# A minibinder against a DUF86 domain-containing protein

Our target is a DUF86 domain-containing protein from a Chloroflexota bacterium, with this sequence: MRPRANKYLRDILDATLLISQFADGKSFAEYESDVLLRSAVERQLTILCEAMAQLSVHDQSLAARITDYDAVIGMRIVLVHRYADLDDRRVWSTITLSLPTLIREVTELLEQG

We start from this 63-residue minibinder: SLPNFGLTREQRRIARRMYRAIWRGDPARFFRIMNSPEFESFGDARPRILVFVDYLLERREQQ

Co-folded model of the target and the binder:
């Protein structure tokens, strides 16, 4: 039983599902040109990345079971500290290439705890 | 910082390199270090190293 880790895992899952909903049916060109969409995604990415970082501090071995945790935590650092240097294509690649795996892995971890 | 986050000297050294990359506005260098064999070699300590980088940046920004 791991109630604090499960709280972080649920925060990750909820934010990831919202990002998936916002991006559904969109191309990168649509994302790049839509300030409202980018802002909504970035907000949920911030929540997702902070929950991931907290999970990592709380339980390193559990966080290591998430395939792309380094990329997610690293993106948080840029999001929080160097927002003007945020690369929209890197954000979009994270959304489209990593989120389905993240949803599956976090769901499995929640079922196991 | 004053706390070393349970990191070794070498882990703190690479964290400071990553911190400087961000502080100096070079996120590409930050990601290159994160993807390096040296960083990969720290295995399960990697998330704590990154949390320490974030801590260093927060302290810098509050000075």
């Amino acid at each position: 039983m791991r109630p604090r880790a499960n709280k972080y895992l649920r925060d990750i899952l909820d934010a990831t599902l919202l990002i998936s909903q916002f991006a559904d049916g969109k191309s990168f060109a649509e994302y790049e040109s839509d300030v409202l969409l980018r802002s909504a995604v970035e907000r949920q990415l911030t929540i997702l990345c902070e929950a991931m970082a907290q999970l990592s501090v709380h339980d390193q071995s559990l966080a290591a079971r998430i395939t792309d945790y380094d990329a997610v935590i690293g993106m948080r650092i840029v999001l929080v500290h160097r927002y003007a240097d945020l690369d929209d294509r890197r954000v979009w690649s994270t959304i489209t290439l990593s989120l389905p795996t993240l949803i599956r892995e976090v769901t499995e971890l929640l079922e196991q705890g | 910082s004053l706390p070393n986050f349970g990191l070794t000297r070498e882990q703190r050294r690479i964290a400071r390199r990553m911190y400087r990359a961000i502080w100096r506005g070079d996120p590409a260098r930050f990601f290159r270090i994160m993807n390096s064999p040296e960083f990969e070699s720290f295995g399960d300590a990697r998330p704590r190293i990154l949390v320490f980088v974030d801590y260093l940046l927060e302290r810098r920004e509050q000075q």

The site centres on a helical stretch of the target from Tyr69 to Val78, flanked by Val57 and Gln60 on one side and a loop carrying His81 on the other. The binder covers it mainly with helices 2 and 4. Every structure and effect we discuss is a model's prediction, untested by experiment.

Each design makes one edit to the parent sequence, meaning the best sequence so far.

## Along helix 4

We begin with Asp54→Trp, and the variant's predicted affinity sinks far below that of the parent sequence. The binder's Asp54 forms a salt bridge with the target's Arg76 and a hydrogen bond to its His81. With tryptophan, no reliable complex emerges. Presumably a bulky, uncharged ring is a poor substitute for a small acid between these polar partners.

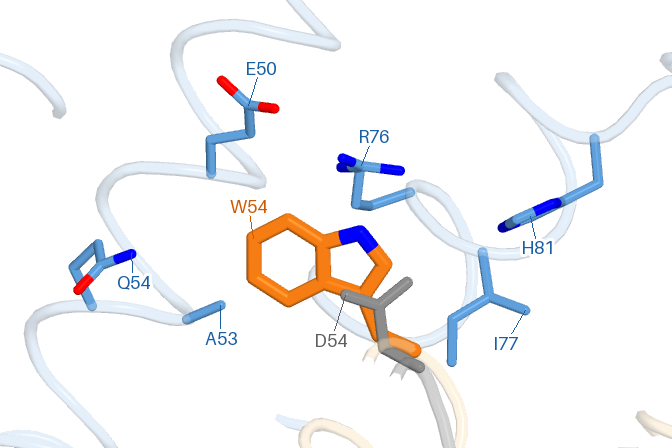
Asp54→Trp near the target's Arg76, Ile77 and His81, with the old side chain gray, the new one orange and target residues blue. Each close-up shows one of several predicted models, with close polar atoms joined by dashes; the text follows the consensus of the predictions, so the two can differ.

The computed affinity of the Pro47→Ala variant, set against the parent sequence, comes out about even. Proline rests against the target's Tyr69, and so does alanine. A methyl group seems sufficient for that contact, but with no clear gain, we keep proline.

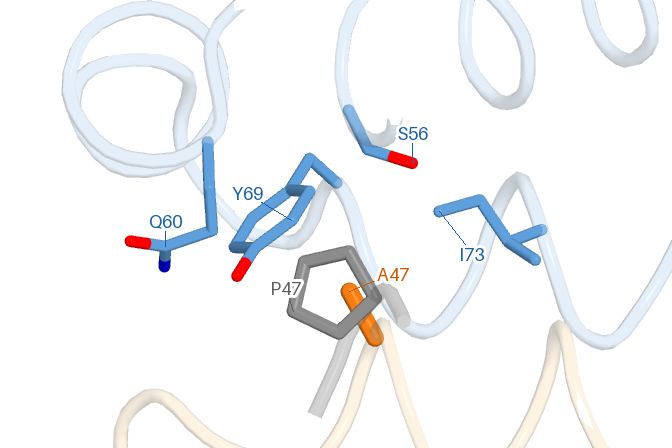
Pro47→Ala with the target's Tyr69 and Ile73.

Introduced into the binder, Glu58→Leu gives a weaker predicted affinity. The glutamate only grazes the target's Arg76 and His81, whereas leucine settles against His81. Elsewhere, the backbone of binder Ile22 gains a hydrogen bond to target Arg82, and binder Phe30 and Met34 reach target Val78 and Gly74, respectively. So added contacts need not help. Perhaps losing a negative charge near Arg76 and His81 costs more than they return.

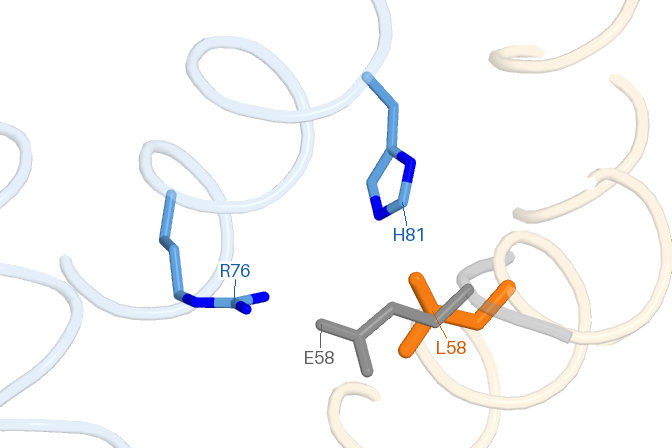
Glu58→Leu beside the target's Arg76 and His81.

With Val53→Met, modelled affinity drops far below that of the parent sequence. The binder's valine lies against the target's Ile77, a compact meeting of two branched hydrocarbons. Methionine is also nonpolar, yet it leaves the binder without a convincing placement. Its longer chain may simply not fit.

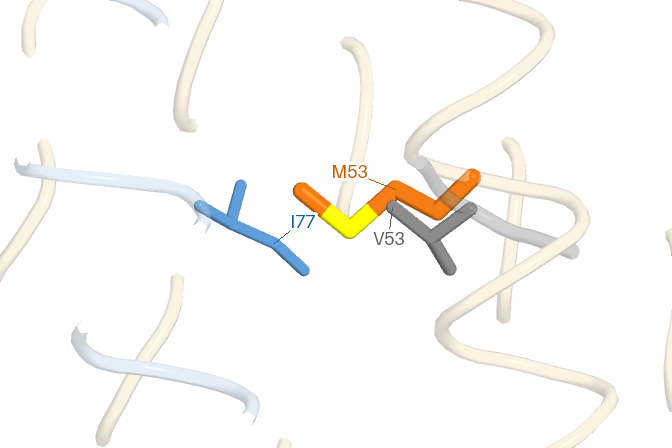
Val53→Met beside the target's Ile77.

The Glu61→Leu variant comes out far behind the parent sequence in predicted affinity. The binder's Glu61 hydrogen-bonds to the target's His81, which a leucine side chain cannot do, and the variant has no dependable binding arrangement. This suggests that the loop needs a polar partner here.

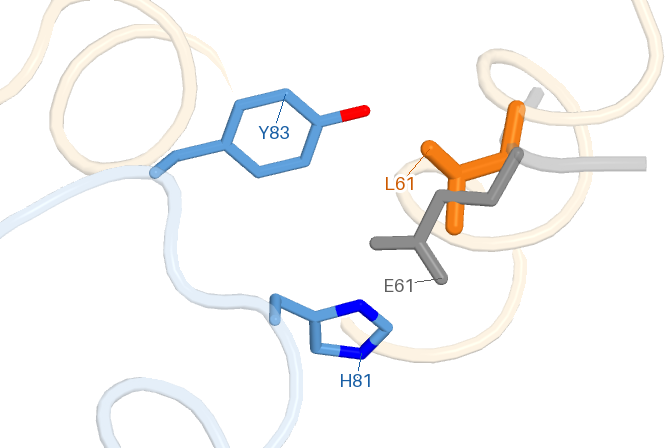
Glu61→Leu with the target's His81 and Tyr83.

## Helices 2 and 3 against the central stretch

Placed in helix 2, Met34→Tyr severely compromises the expected affinity. Methionine leans on the target's Asp70, while the tyrosine design cannot be positioned with any certainty. A flexible chain can mould itself to the face of a helix, and a broad, rigid ring may be too much for that space.

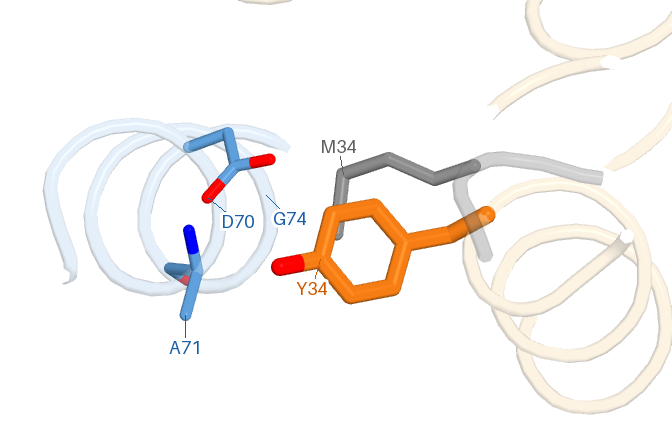
Met34→Tyr with the target's Asp70, Ala71 and Gly74.

The Phe31→Tyr variant's predicted affinity rises above that of the parent sequence. Phenylalanine touches the target's Gly74, Met75, Val78 and Arg90. Tyrosine keeps Val78 and Arg90, while binder Met34 now lies against Gly74. The added hydroxyl may suit the polar surroundings of Arg90, although no new hydrogen bond appears to support that reading. We carry Tyr31 forward in the parent sequence.

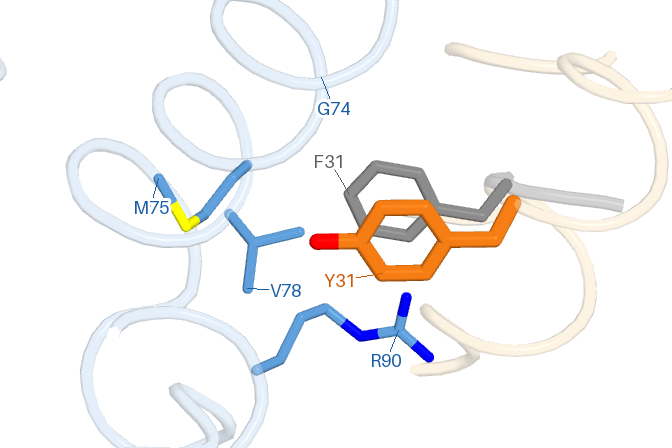
Phe31→Tyr among the target's Gly74, Met75, Val78 and Arg90.

Set against this new parent sequence, Phe39→Leu comes out behind in computed affinity. The phenylalanine, in helix 3, only brushes the target's Asp70, and leucine makes no lasting contact with the target. So small a difference hardly explains the loss. The ring may instead help support the binder's own fold.

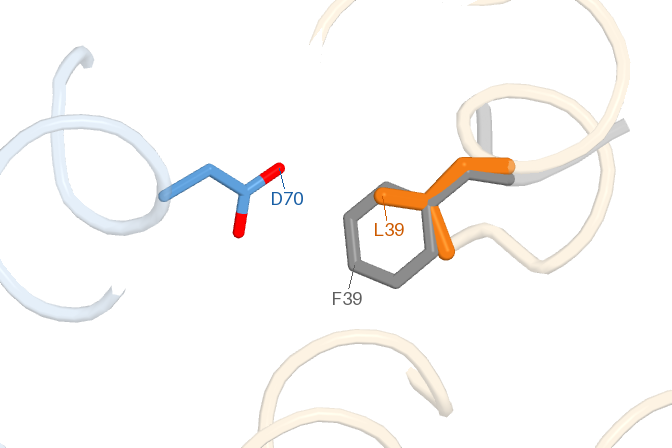
Phe39→Leu near the target's Asp70.

Back in helix 2, Phe30→Val gives a greatly reduced predicted affinity. The binder's ring covers the target's Gly74 and Ile77, and with valine there is no trustworthy picture of the complex. Glycine has no side chain, so it leaves a shallow hollow in a helix surface. Phenylalanine can fill that hollow, and valine is probably too short.

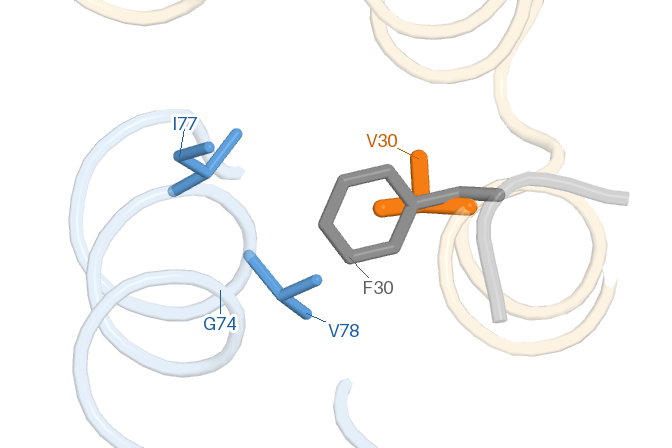
Phe30→Val with the target's Gly74, Ile77 and Val78.

## Helix 4, from the Gln60 flank to the His81 loop

The Arg48→Val variant's affinity probably stays level with that of the parent sequence. In that complex, the binder's arginine just skims the target's Ser56, Val57 and Gln60, while valine sits against Gln60. Neither length nor positive charge seems important at this edge. The edit is not carried forward.

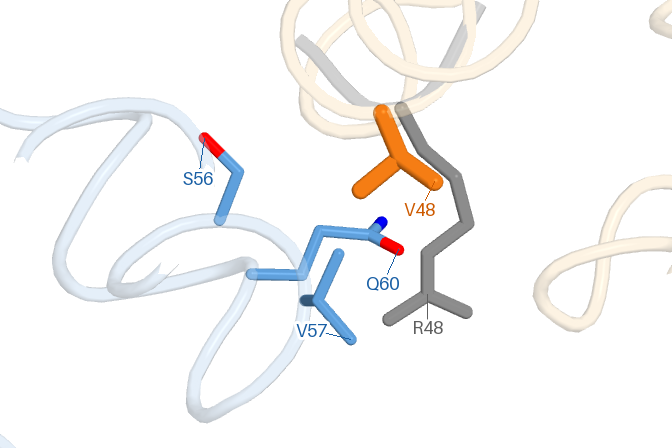
Arg48→Val near the target's Ser56, Val57 and Gln60.

The modelled affinity of the Glu58→Asp variant comes out roughly even with the parent sequence, so glutamate stays. Both acids make only glancing contact with the target's His81. Recall that leucine fared worse here. Together, these designs suggest that the charge or polarity of binder position 58 matters more than its reach.

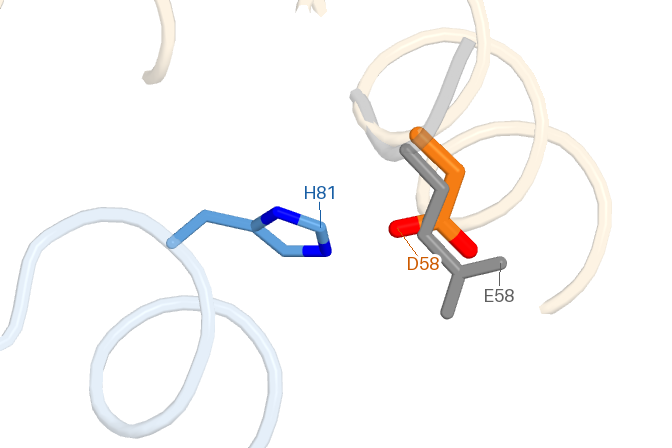
Glu58→Asp beside the target's His81.

Next door, Leu57→Ile gives a sharply lower predicted affinity. Both isomers lie against the target's His81, but the wider interface shifts. Binder Pro27 gains contact with target Val78, while binder Ile22 leaves target Arg82. The backbone of binder Asp44 loses its hydrogen bond to target Gln60, and binder Glu61 no longer rests against His81. Isoleucine branches closer to the backbone, which may change how the whole helix seats.

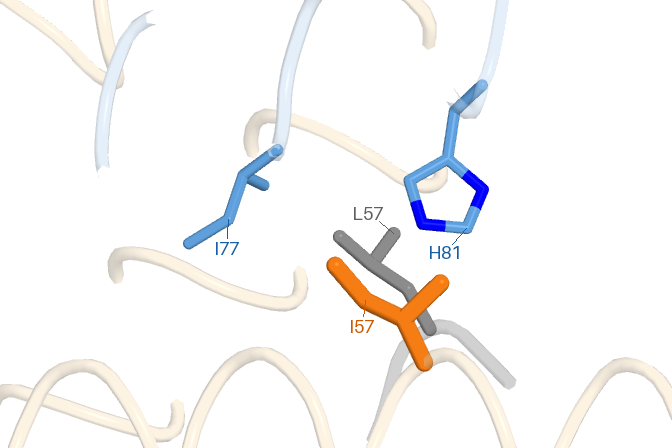
Leu57→Ile with the target's Ile77 and His81.

With Val51→His, predicted affinity climbs far above that of the parent sequence. In the parent complex, valine touches the target's Ala53. Histidine keeps that contact, reaches the target's Val57 and hydrogen-bonds to its Ser56. A flat ring with polar nitrogens plausibly suits this patch, where small hydrocarbons surround a hydroxyl.

Elsewhere, binder Pro27 picks up target Val78, while binder Met34, Asp44 and Glu61 give up their packing against target Asp70, Ala64 and His81, respectively. His51 joins Tyr31 in the parent sequence.

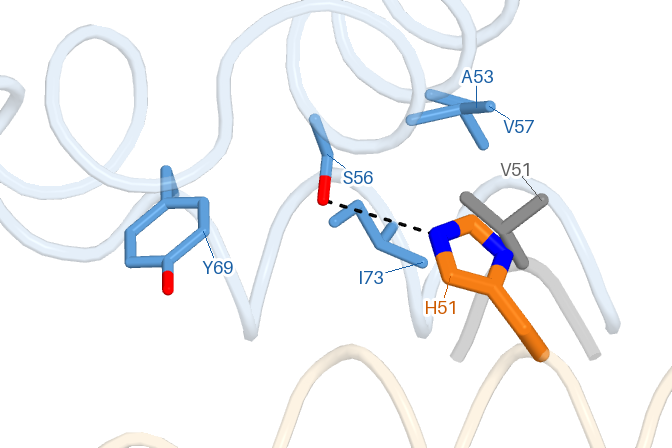
Val51→His with the target's Ala53, Ser56 and Val57.

Now we revisit Pro47→Ala, and against the updated parent sequence its computed affinity comes out ahead. Alanine again preserves the contact with the target's Tyr69, but this time binder His51, one helical turn away, also reaches the target's Ile73. Removing the rigid proline may let the histidine settle more closely. An edit that was neutral in the starting sequence can thus help in another background. We keep Ala47.

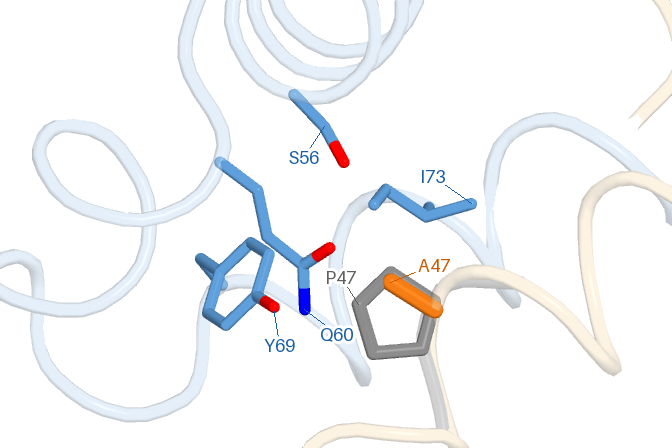
Pro47→Ala with the target's Ser56, Gln60, Tyr69 and Ile73.

## The amino terminus and the Arg76 patch

Introduced at the binder's amino terminus, Ser1→Thr leaves the expected affinity essentially conserved. Neither residue holds a stable contact with the target, so an extra methyl group has little to act on. Serine remains.

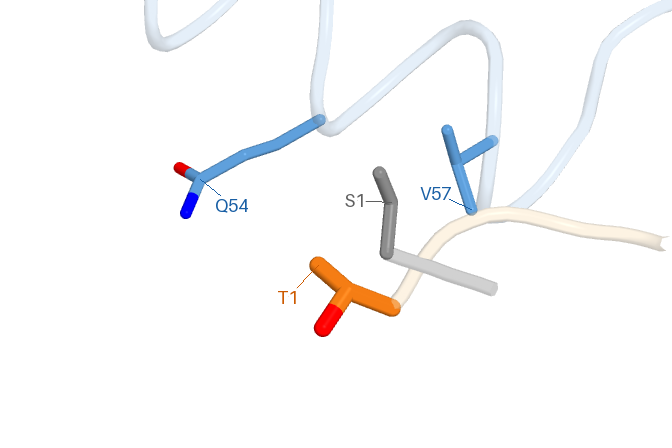
Ser1→Thr with the target's Gln54 and Val57.

The Asp54→Glu variant's predicted affinity falls below that of the parent sequence. Glutamate retains the salt bridge to the target's Arg76 and the hydrogen bond to His81, and adds packing against that histidine. However, binder Ile22 and Trp23 both lose the target's Tyr83, and binder Pro27 trades target Ala84 for Asp85. The extra methylene may displace the binder from this loop. Taken with the tryptophan design, this points to a need for both negative charge and small size.

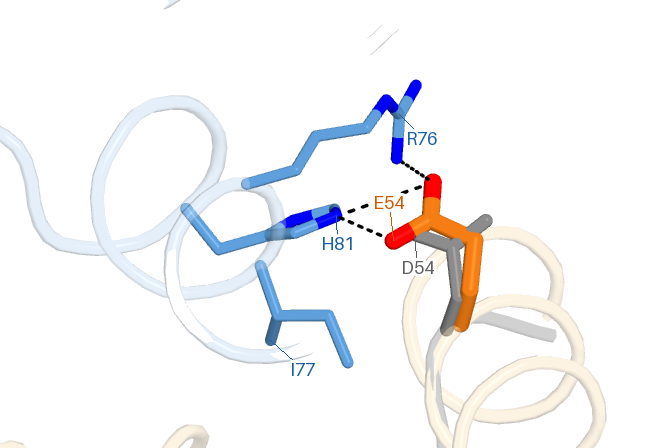
Asp54→Glu with the target's Arg76, Ile77 and His81.

## What this target asks of a binder

The best design overall combines Phe31→Tyr, Val51→His and Pro47→Ala. Its predicted affinity is far better than that of the starting binder, and its interface is modelled with confidence.

Here is its sequence: SLPNFGLTREQRRIARRMYRAIWRGDPARFYRIMNSPEFESFGDARARILHFVDYLLERREQQ

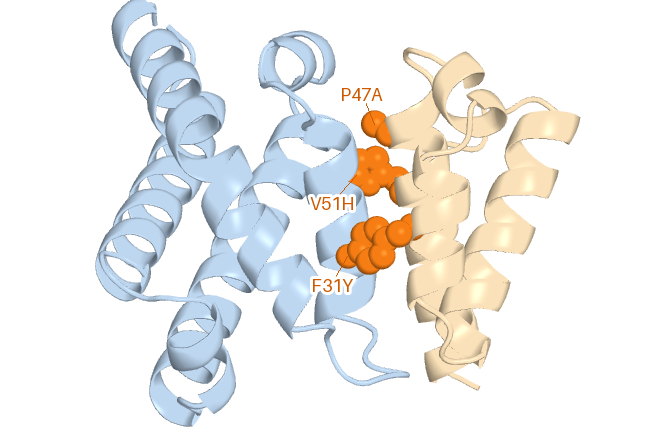
The whole final complex, with the target pale blue, the binder pale orange and the side chains that differ from the start as orange spheres.

The predictions favor a closely fitted nonpolar centre. The binder's Phe30 supplies a large ring over the target's Gly74, Ile77 and Val78, with a compact Val53 against Ile77 and a flexible Met34 over Ala71 and Gly74. Binder Tyr31 adds an aromatic side chain with a polar tip beside the target's Val78 and Arg90. Binder Leu50 and the salt bridge from binder Arg46 to target Asp70 also belong to this interface, though neither was edited.

Around the target's Arg76 and His81, the predictions favor a short acid at binder position 54, leucine at 57, either acid at 58 and a hydrogen-bonding glutamate at 61. On the opposite flank, they favor a histidine at binder position 51 that can both pack and bond to the target's Ser56, together with a small alanine at 47 against the target's Tyr69. Binder positions 1 and 48 tolerate the edits tried.

The same predictions argue against replacing the acids near the target's His81 with hydrophobic residues, lengthening the side chains at binder positions 53 and 54, putting a bulky ring at 34, or shrinking the phenylalanines at 30 and 39. Even moving the branch point at 57 is costly in the model, so this target appears to ask for the right shape as much as the right chemistry.